Mutating an antibody against a bacterial formyltransferase

The target is bacterial phosphoribosylglycinamide formyltransferase, an enzyme of purine biosynthesis. The site combines a largely hydrophobic helical surface, a few charged side chains and loops with exposed backbone. The binder is an antibody Fv. Every structure and effect described here is a computer prediction, with no measurement behind it.

Target sequence: MNPGTRRGAWTEEAVAHVLDQLAQRRIETICLAGFMRVLPAAVVRAFPSRILNIHPSLLPSFPGLHAPRQALRAGAKVSGCTVHFVDEGVDTGPMLLQAAVPVLPDDDEDRLAARVLEQEHRLFPRVLRWFAAGRLELDGARALLDGRPLDGWPETLPAA

Starting antibody: VH: QVQLQQSGAELVKPGASVKLSCKASGYNFTVHSMHWVKQRPGQGLEWIGEIFPYFGTTNYNQIFEGKATLTVDKSSTTAYLQLSSLTSEDSAVYYCARLDTDNPDENYWGQGTSVTVSS VL: DIVMTQSPSSLTVTAGEKVTMTCKSSQSLYSSRYNENVLTWYQQIPGQPPKLLIYWASTRASGVPDRFTGSGSGTDFTLTISSVQAEDLAVYYCQNLKKLPFTFGVGTKLELK

A model of the two together, with the target as the first chain:
């Protein structure tokens, strides 16, 4: 949801409100879950590599709103979720971890979203614990865990 | 109505430091980055860095790290540029500017402060 | 760092002529945030601060005459003045506002004969 009165623009009051919330929480890390998908660019630049988000697709596929709907419309056979650092783009920051789920023959948007959400609930807390423990860092766009590339396969595909 | 009023010209000796000010008015100072730009006589523009006043967080152009320090005083809505260990290469006009990347038509510049470094 | 290369370094023209100058970036300036190329053009008259002309590569700033046109995308950008007036004598700068550090080109000086 874009706060303020202009199309996509933040009012000074809305920006101040977000900043007050961050200061109240003594934030070194911002965790996005929900509609806070586009922060003011100046705020993003003030928190380099400290803003995390979870998105309900296998990025870079299906960025933006209604990612499960996008996946269904595209005929995707696999979807999932992605935890990533936020940069100034829309769902374009460095990826940290992904979890894959199948798109099942009778899925609608709600069933796919629910299956994805189960993986979001498992994946996001894990990445948050790594970040809080100081174990994550970036080498360009590549994420490192304890100094080693955070590479590899998606975490899960459900057995069912 | 946005105004950026910069401090007056400075004549300083090599090796000294100088602190330039930029008084902002007509907007909420704390929620917009303040940028600083250097222009040597007859030369182009160089981006020094930005400061986000609410947190005092800065981003510097690498070539000015160690030379420039950006600070703010939120209560007086004033941004500062401190230049250390001055040499003749630091003789320039220094601008403060509010460069709003989300609303780019919001582009405001101070009048510039001349710094002359001479023995 | 994104390197901004402007050409030519100077132009000498007769009033009323069409002028074209270029700005090339070492990396794409396209931003998915704005769905625009984040390239800004400034006009600087001697003794004055820079003045915004064009933002997002092709959008004319408020109050800028329509003889000024910005175009281009990705890494290649052009500023065109369709009929140069005496008040257009200035140095023209491009700036990367896509990615820190927010670097400038070295400028193109416009002079009348």

Antibody residues carry H: or L: for the heavy or light chain and are numbered sequentially along each. Target residues have no prefix.

At the start, H:V31, H:F52, H:Y54 and H:F55 gather around L19, while H:N28 and H:H32 hydrogen-bond to E12. H:E50 forms a salt bridge with R45, and L:R33 reaches the loop backbone at L39 and E88. Each mutant is built on, and compared with, the best design so far, called the current lead.

With L:S32N, the modelled interaction gets stronger. The serine in CDR-L1 only grazes G89, V90 and T92, whereas asparagine rests against V90 and hydrogen-bonds to its backbone. The longer amide side chain probably reaches a partner that serine cannot. The pose also shifts, and H:N28 loses its packing against E12. This mutant becomes the current lead.

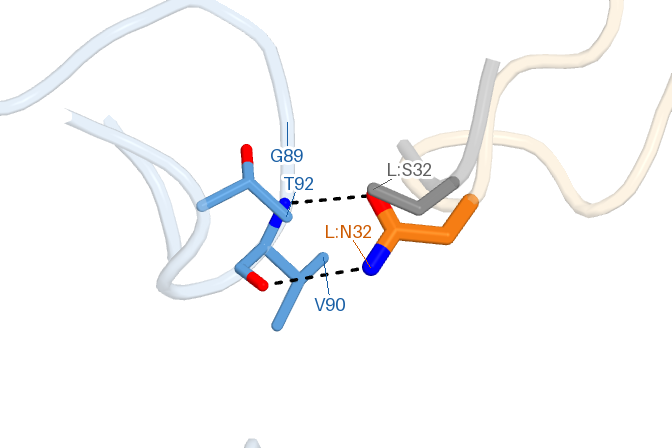
L:S32N near G89, V90 and T92, with the old side chain in gray, the new one in orange and target residues in blue. Dashes in these pictures mark polar contacts in a single prediction; the text follows the consensus of the predictions, so the two can differ.

H:N59A + H:T101Y is predicted to be harmful. In CDR-H2, alanine gives up the hydrogen bond from H:N59 to the R45 backbone. In CDR-H3, tyrosine trades threonine's hydrogen bond to R45 for packing against A41 and R45. The pose moves, and among other changes H:V31 slips off L19. Bulk seems a poor substitute for polar contacts around R45, though either mutation could be responsible. Neither is kept.

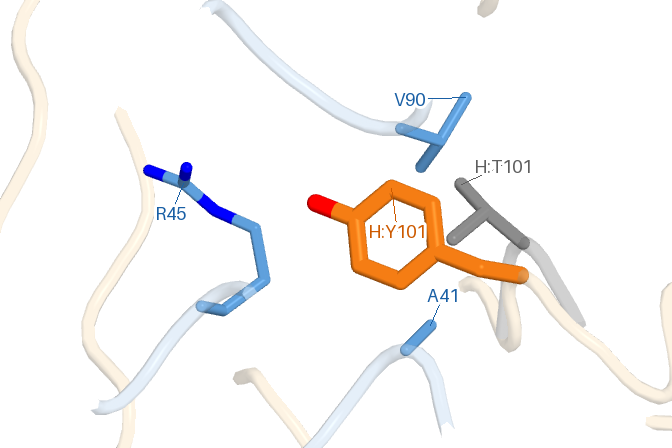
H:T101Y beside A41, R45 and V90, with the old antibody laid onto the new pose.

H:F55I + L:F102I leaves predicted binding about the same. In CDR-H2, isoleucine keeps the phenylalanine's contact with F47 but loses L19, and in CDR-L3, L:I102 no longer lies against R45. Nearby contacts rearrange, including a new hydrogen bond from H:T57 to the A46 backbone, which may offset the losses. The current lead stays.

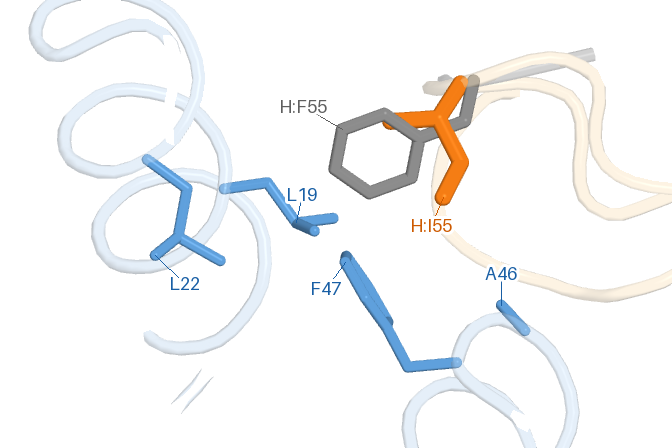
H:F55I with L19, L22, A46 and F47.

L:N32A + L:Y34F brings a large predicted loss and is dropped. In the lead, L:N32 bonds to the V90 backbone, while its CDR-L1 neighbor L:Y34 only brushes A41. The mutant cannot be placed reliably, so its contacts are unknown. Losing the amide is a plausible cause, but the tyrosine hydroxyl disappears at the same time.

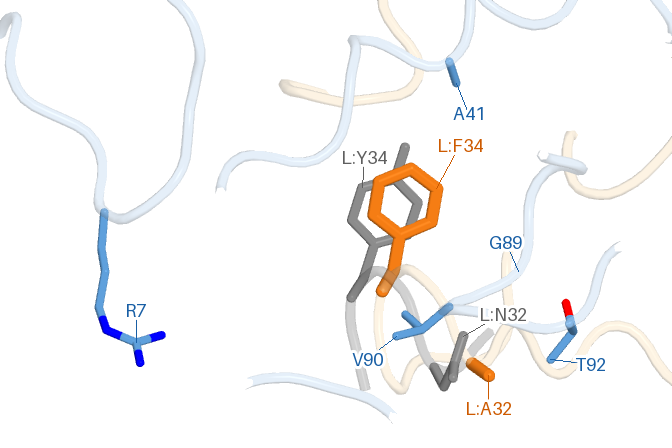
L:N32A + L:Y34F with R7, A41, G89, V90 and T92.

Predicted binding is far weaker for H:H32N + L:R33F. The histidine in CDR-H1 had lain against E12 and hydrogen-bonded to it. The arginine in CDR-L1 had touched A41 and E88 and bonded to the backbone of L39 and E88, which a phenylalanine side chain cannot do. No dependable pose emerges to show which change matters more, and both are discarded.

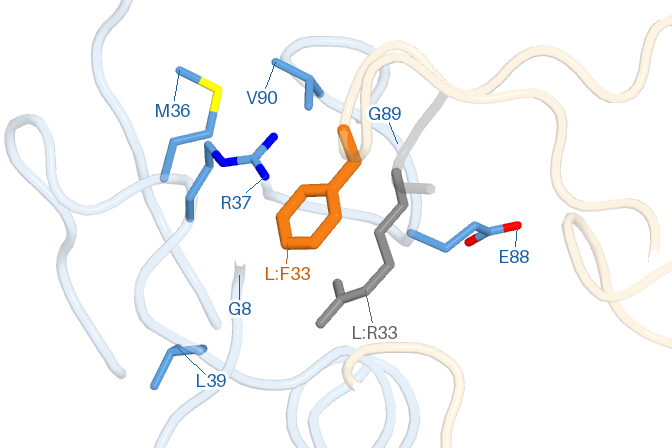
L:R33F among target residues including L39, E88, G89 and V90.

L:E36D + L:F102N is predicted to be harmless, but offers no gain and is not kept. Neither acid at L:36, in CDR-L1, has a lasting contact with the target. Asparagine at L:102 loses the packing against R45, just as isoleucine did, which suggests that this aromatic ring is dispensable.

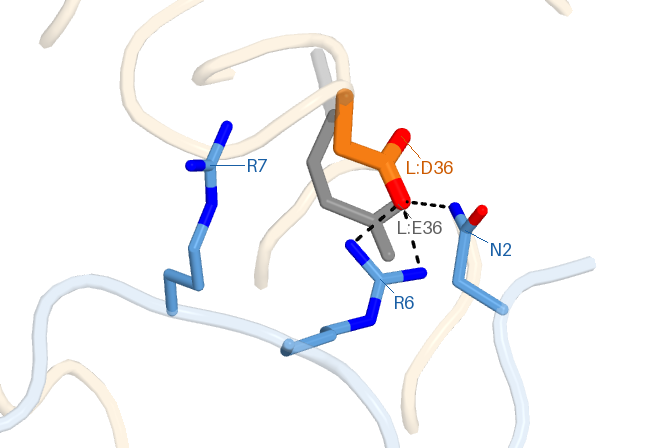
L:E36D with the target's N2, R6 and R7.

H:F52L + L:A61H is expected to enhance affinity. The CDR-H2 phenylalanine had touched L19, A42 and A46, and leucine retains only A42. Meanwhile H:F55 gains contact with A23, and H:Y54 loses a hydrogen bond to the L19 backbone. Position L:61, in CDR-L2, does not engage the target before or after. A smaller residue at H:52 may let its loop settle more comfortably, but the contacts do not clearly explain the gain. Both mutations enter the current lead.

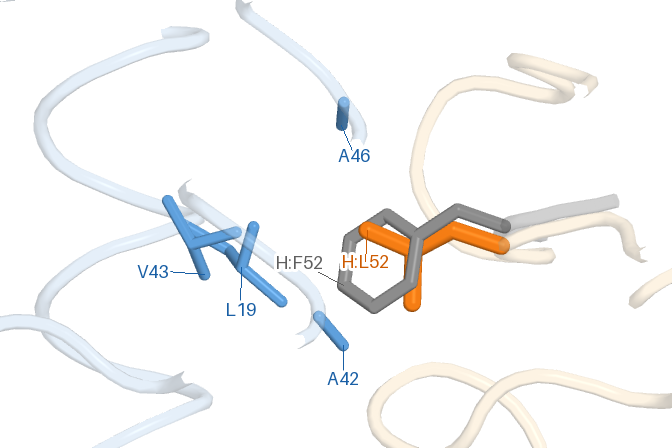
H:F52L next to L19, A42, V43 and A46.

With H:Y54R + L:R33F, the modelled interaction gets much weaker. In CDR-H2, arginine keeps the contact with L19 and turns tyrosine's hydrogen bond to D20 into a salt bridge, but loses A23. L:F33 lies against G89 and V90, without the old bonds to the L39 and E88 backbone. A new salt bridge apparently cannot make up for these losses, and the lead is unchanged.

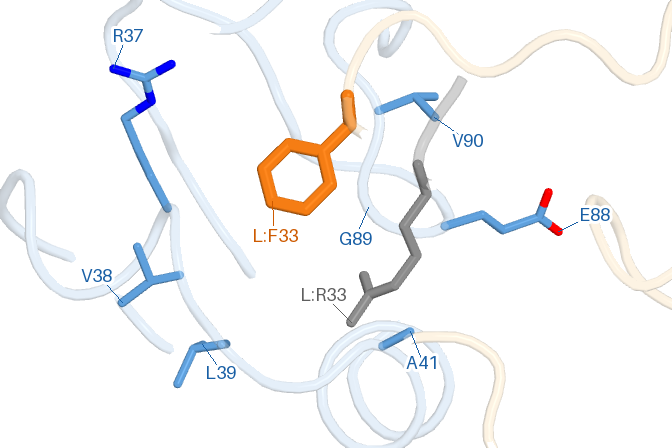
L:R33F with nearby V38, L39, A41, E88, G89 and V90.

H:L52Y + L:R33W is predicted to be very harmful and is set aside. Tyrosine puts a large ring where leucine had met A42, and tryptophan lacks the charged, branched tip that lets arginine bond to both L39 and E88. Crowding and lost hydrogen bonds are both possible, but the pose is too uncertain to tell.

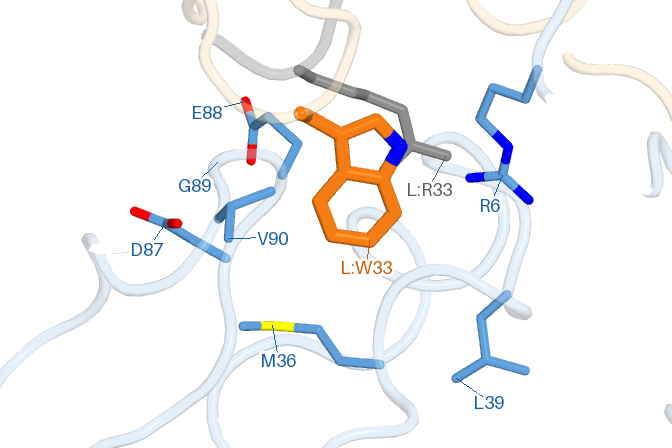
L:R33W with nearby L39, D87, E88, G89 and V90.

H:D102Q + L:N32D is expected to reduce affinity sharply. In the lead, H:D102 of CDR-H3 sits against A41 and bonds to its backbone, as L:N32 does with V90. The mutant has no trustworthy pose, so any explanation is an inference. Glutamine changes both reach and charge, while aspartate cannot donate a hydrogen bond as asparagine can. Neither is carried forward.

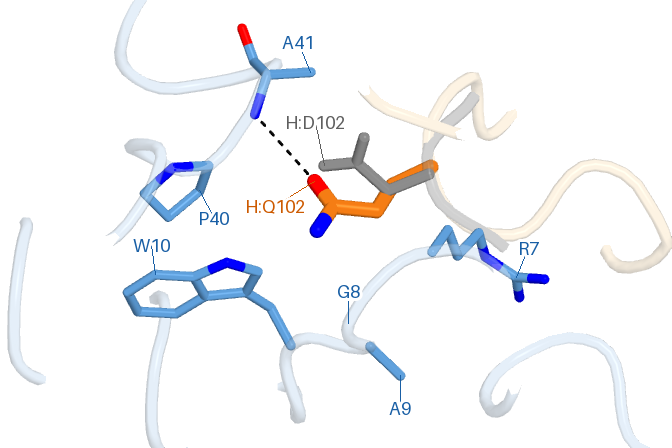
H:D102Q with R7, G8, A9, W10, P40 and A41.

For H:T101I + L:R33S, predicted binding is much weaker, so the lead stands. Isoleucine lacks the hydroxyl that threonine offers R45, and serine is probably too short to span L39 and E88. The new contacts cannot be read with confidence. Still, large losses now accompany both small and aromatic replacements of L:R33, pointing to a need for arginine's length and hydrogen-bond donors.

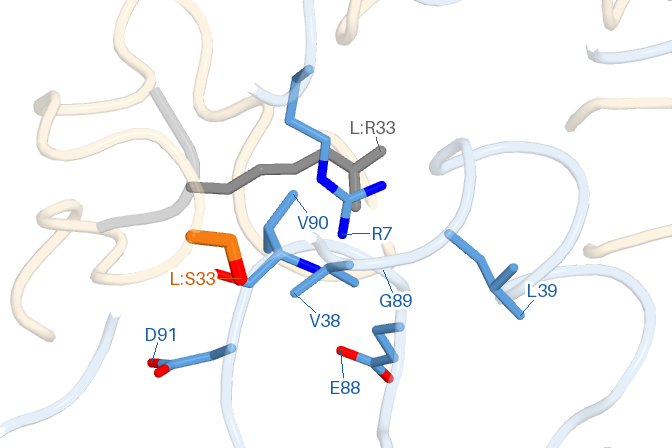
L:R33S with nearby V38, L39, E88, G89 and V90.

L:H61A + L:K98Y makes little difference to the modelled interaction and is not adopted. Position L:61 still has no stable target contact, and at L:98, in CDR-L3, tyrosine skims E88 as lysine did. That alanine can return at L:61 without an evident cost hints that H:F52L drove the earlier gain, although the accompanying mutation prevents a clean test.

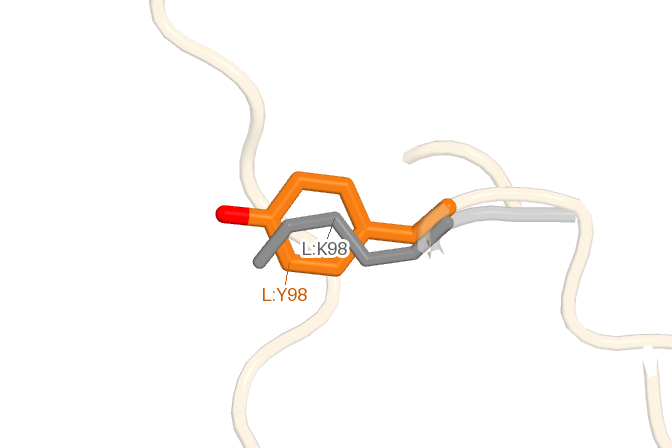
L:K98Y, with no target residue close enough to be drawn.

H:Y54D + L:Y34W gives a predicted loss and is left behind. Aspartate still touches L19, but loses A23 and places a negative charge beside D20, where tyrosine had made a hydrogen bond. Tryptophan at L:34 has only the same glancing contact with A41 as before. Charge repulsion and reduced packing at H:54 are therefore the likelier causes.

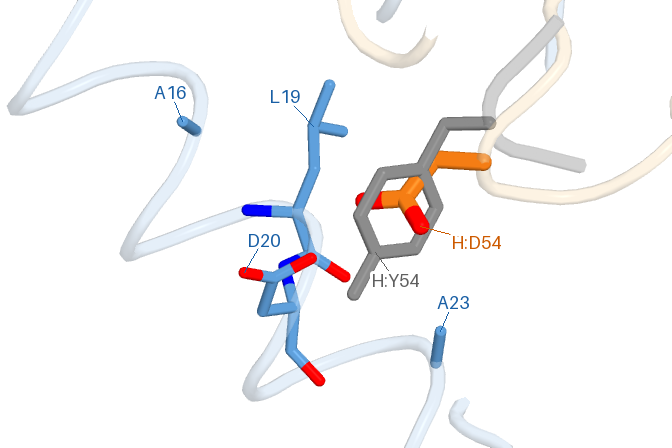
H:Y54D with A16, L19, D20 and A23.

H:S33N + H:G56A is predicted to be helpful, and both mutations are kept. At H:33, in CDR-H1, serine and asparagine alike make only faint contact with A42 and R45. At H:56, in CDR-H2, neither residue holds a contact with the target. The contacts do not explain this result, though alanine might stiffen a loop that glycine leaves flexible.

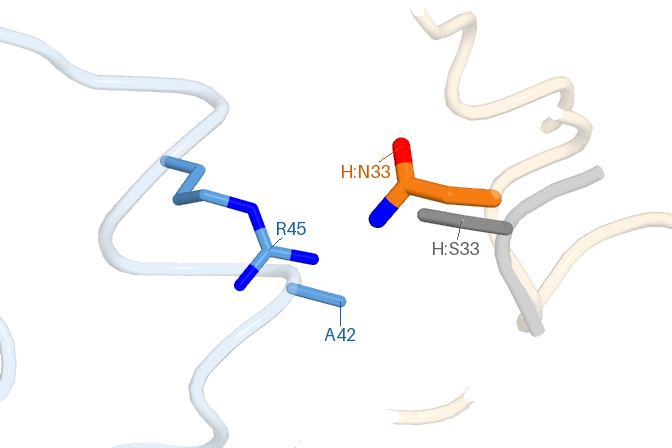
H:S33N beside A42 and R45.

The best design overall carries H:S33N + H:F52L + H:G56A + L:S32N + L:A61H. Its predicted binding is far stronger than the starting antibody's, and its interface is modelled with moderate confidence. That interface also includes contacts from unmutated residues: H:N103 bonds to the W10 backbone, L:Y34 meets G8 and L:W56 lies against R7.

Final antibody: VH: QVQLQQSGAELVKPGASVKLSCKASGYNFTVHNMHWVKQRPGQGLEWIGEILPYFATTNYNQIFEGKATLTVDKSSTTAYLQLSSLTSEDSAVYYCARLDTDNPDENYWGQGTSVTVSS VL: DIVMTQSPSSLTVTAGEKVTMTCKSSQSLYSNRYNENVLTWYQQIPGQPPKLLIYWASTRHSGVPDRFTGSGSGTDFTLTISSVQAEDLAVYYCQNLKKLPFTFGVGTKLELK

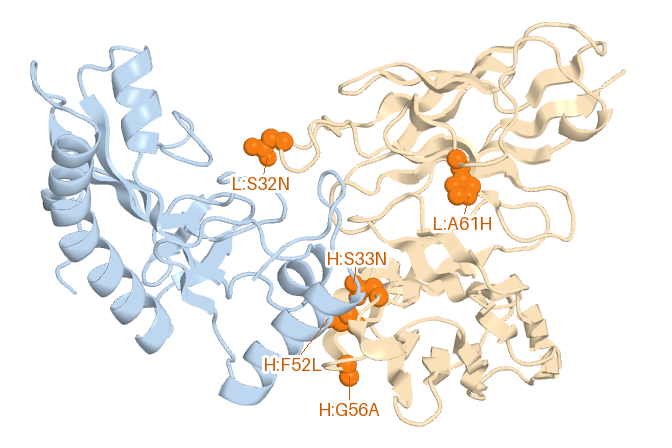
The whole final complex, with the target in pale blue, the antibody in pale orange and side chains that differ from the start as orange spheres.

On this target's loops, the predictions favor polar side chains that reach exposed backbone: arginine at L:33 for L39 and E88, asparagine at L:32 for V90, and probably aspartate at H:102 for A41. Only L:N32 is supported by a single mutation, so the other preferences are inferred from pairs. On the helices, they favor hydrophobic cover around L19, A23 and A42, with leucine sufficient at H:52 and tyrosine at H:54 also bonding to D20. The charged target residues keep polar partners, H:H32 for E12 and H:E50, H:N59 and H:T101 for R45.

There appears to be room for variation at L:36, L:61, L:98 and L:102, and for a smaller hydrophobic residue at H:55. The predictions argue against replacing L:R33, removing the amide at L:32, putting an acid next to D20, or exchanging the hydrogen bonds around R45 for bulk.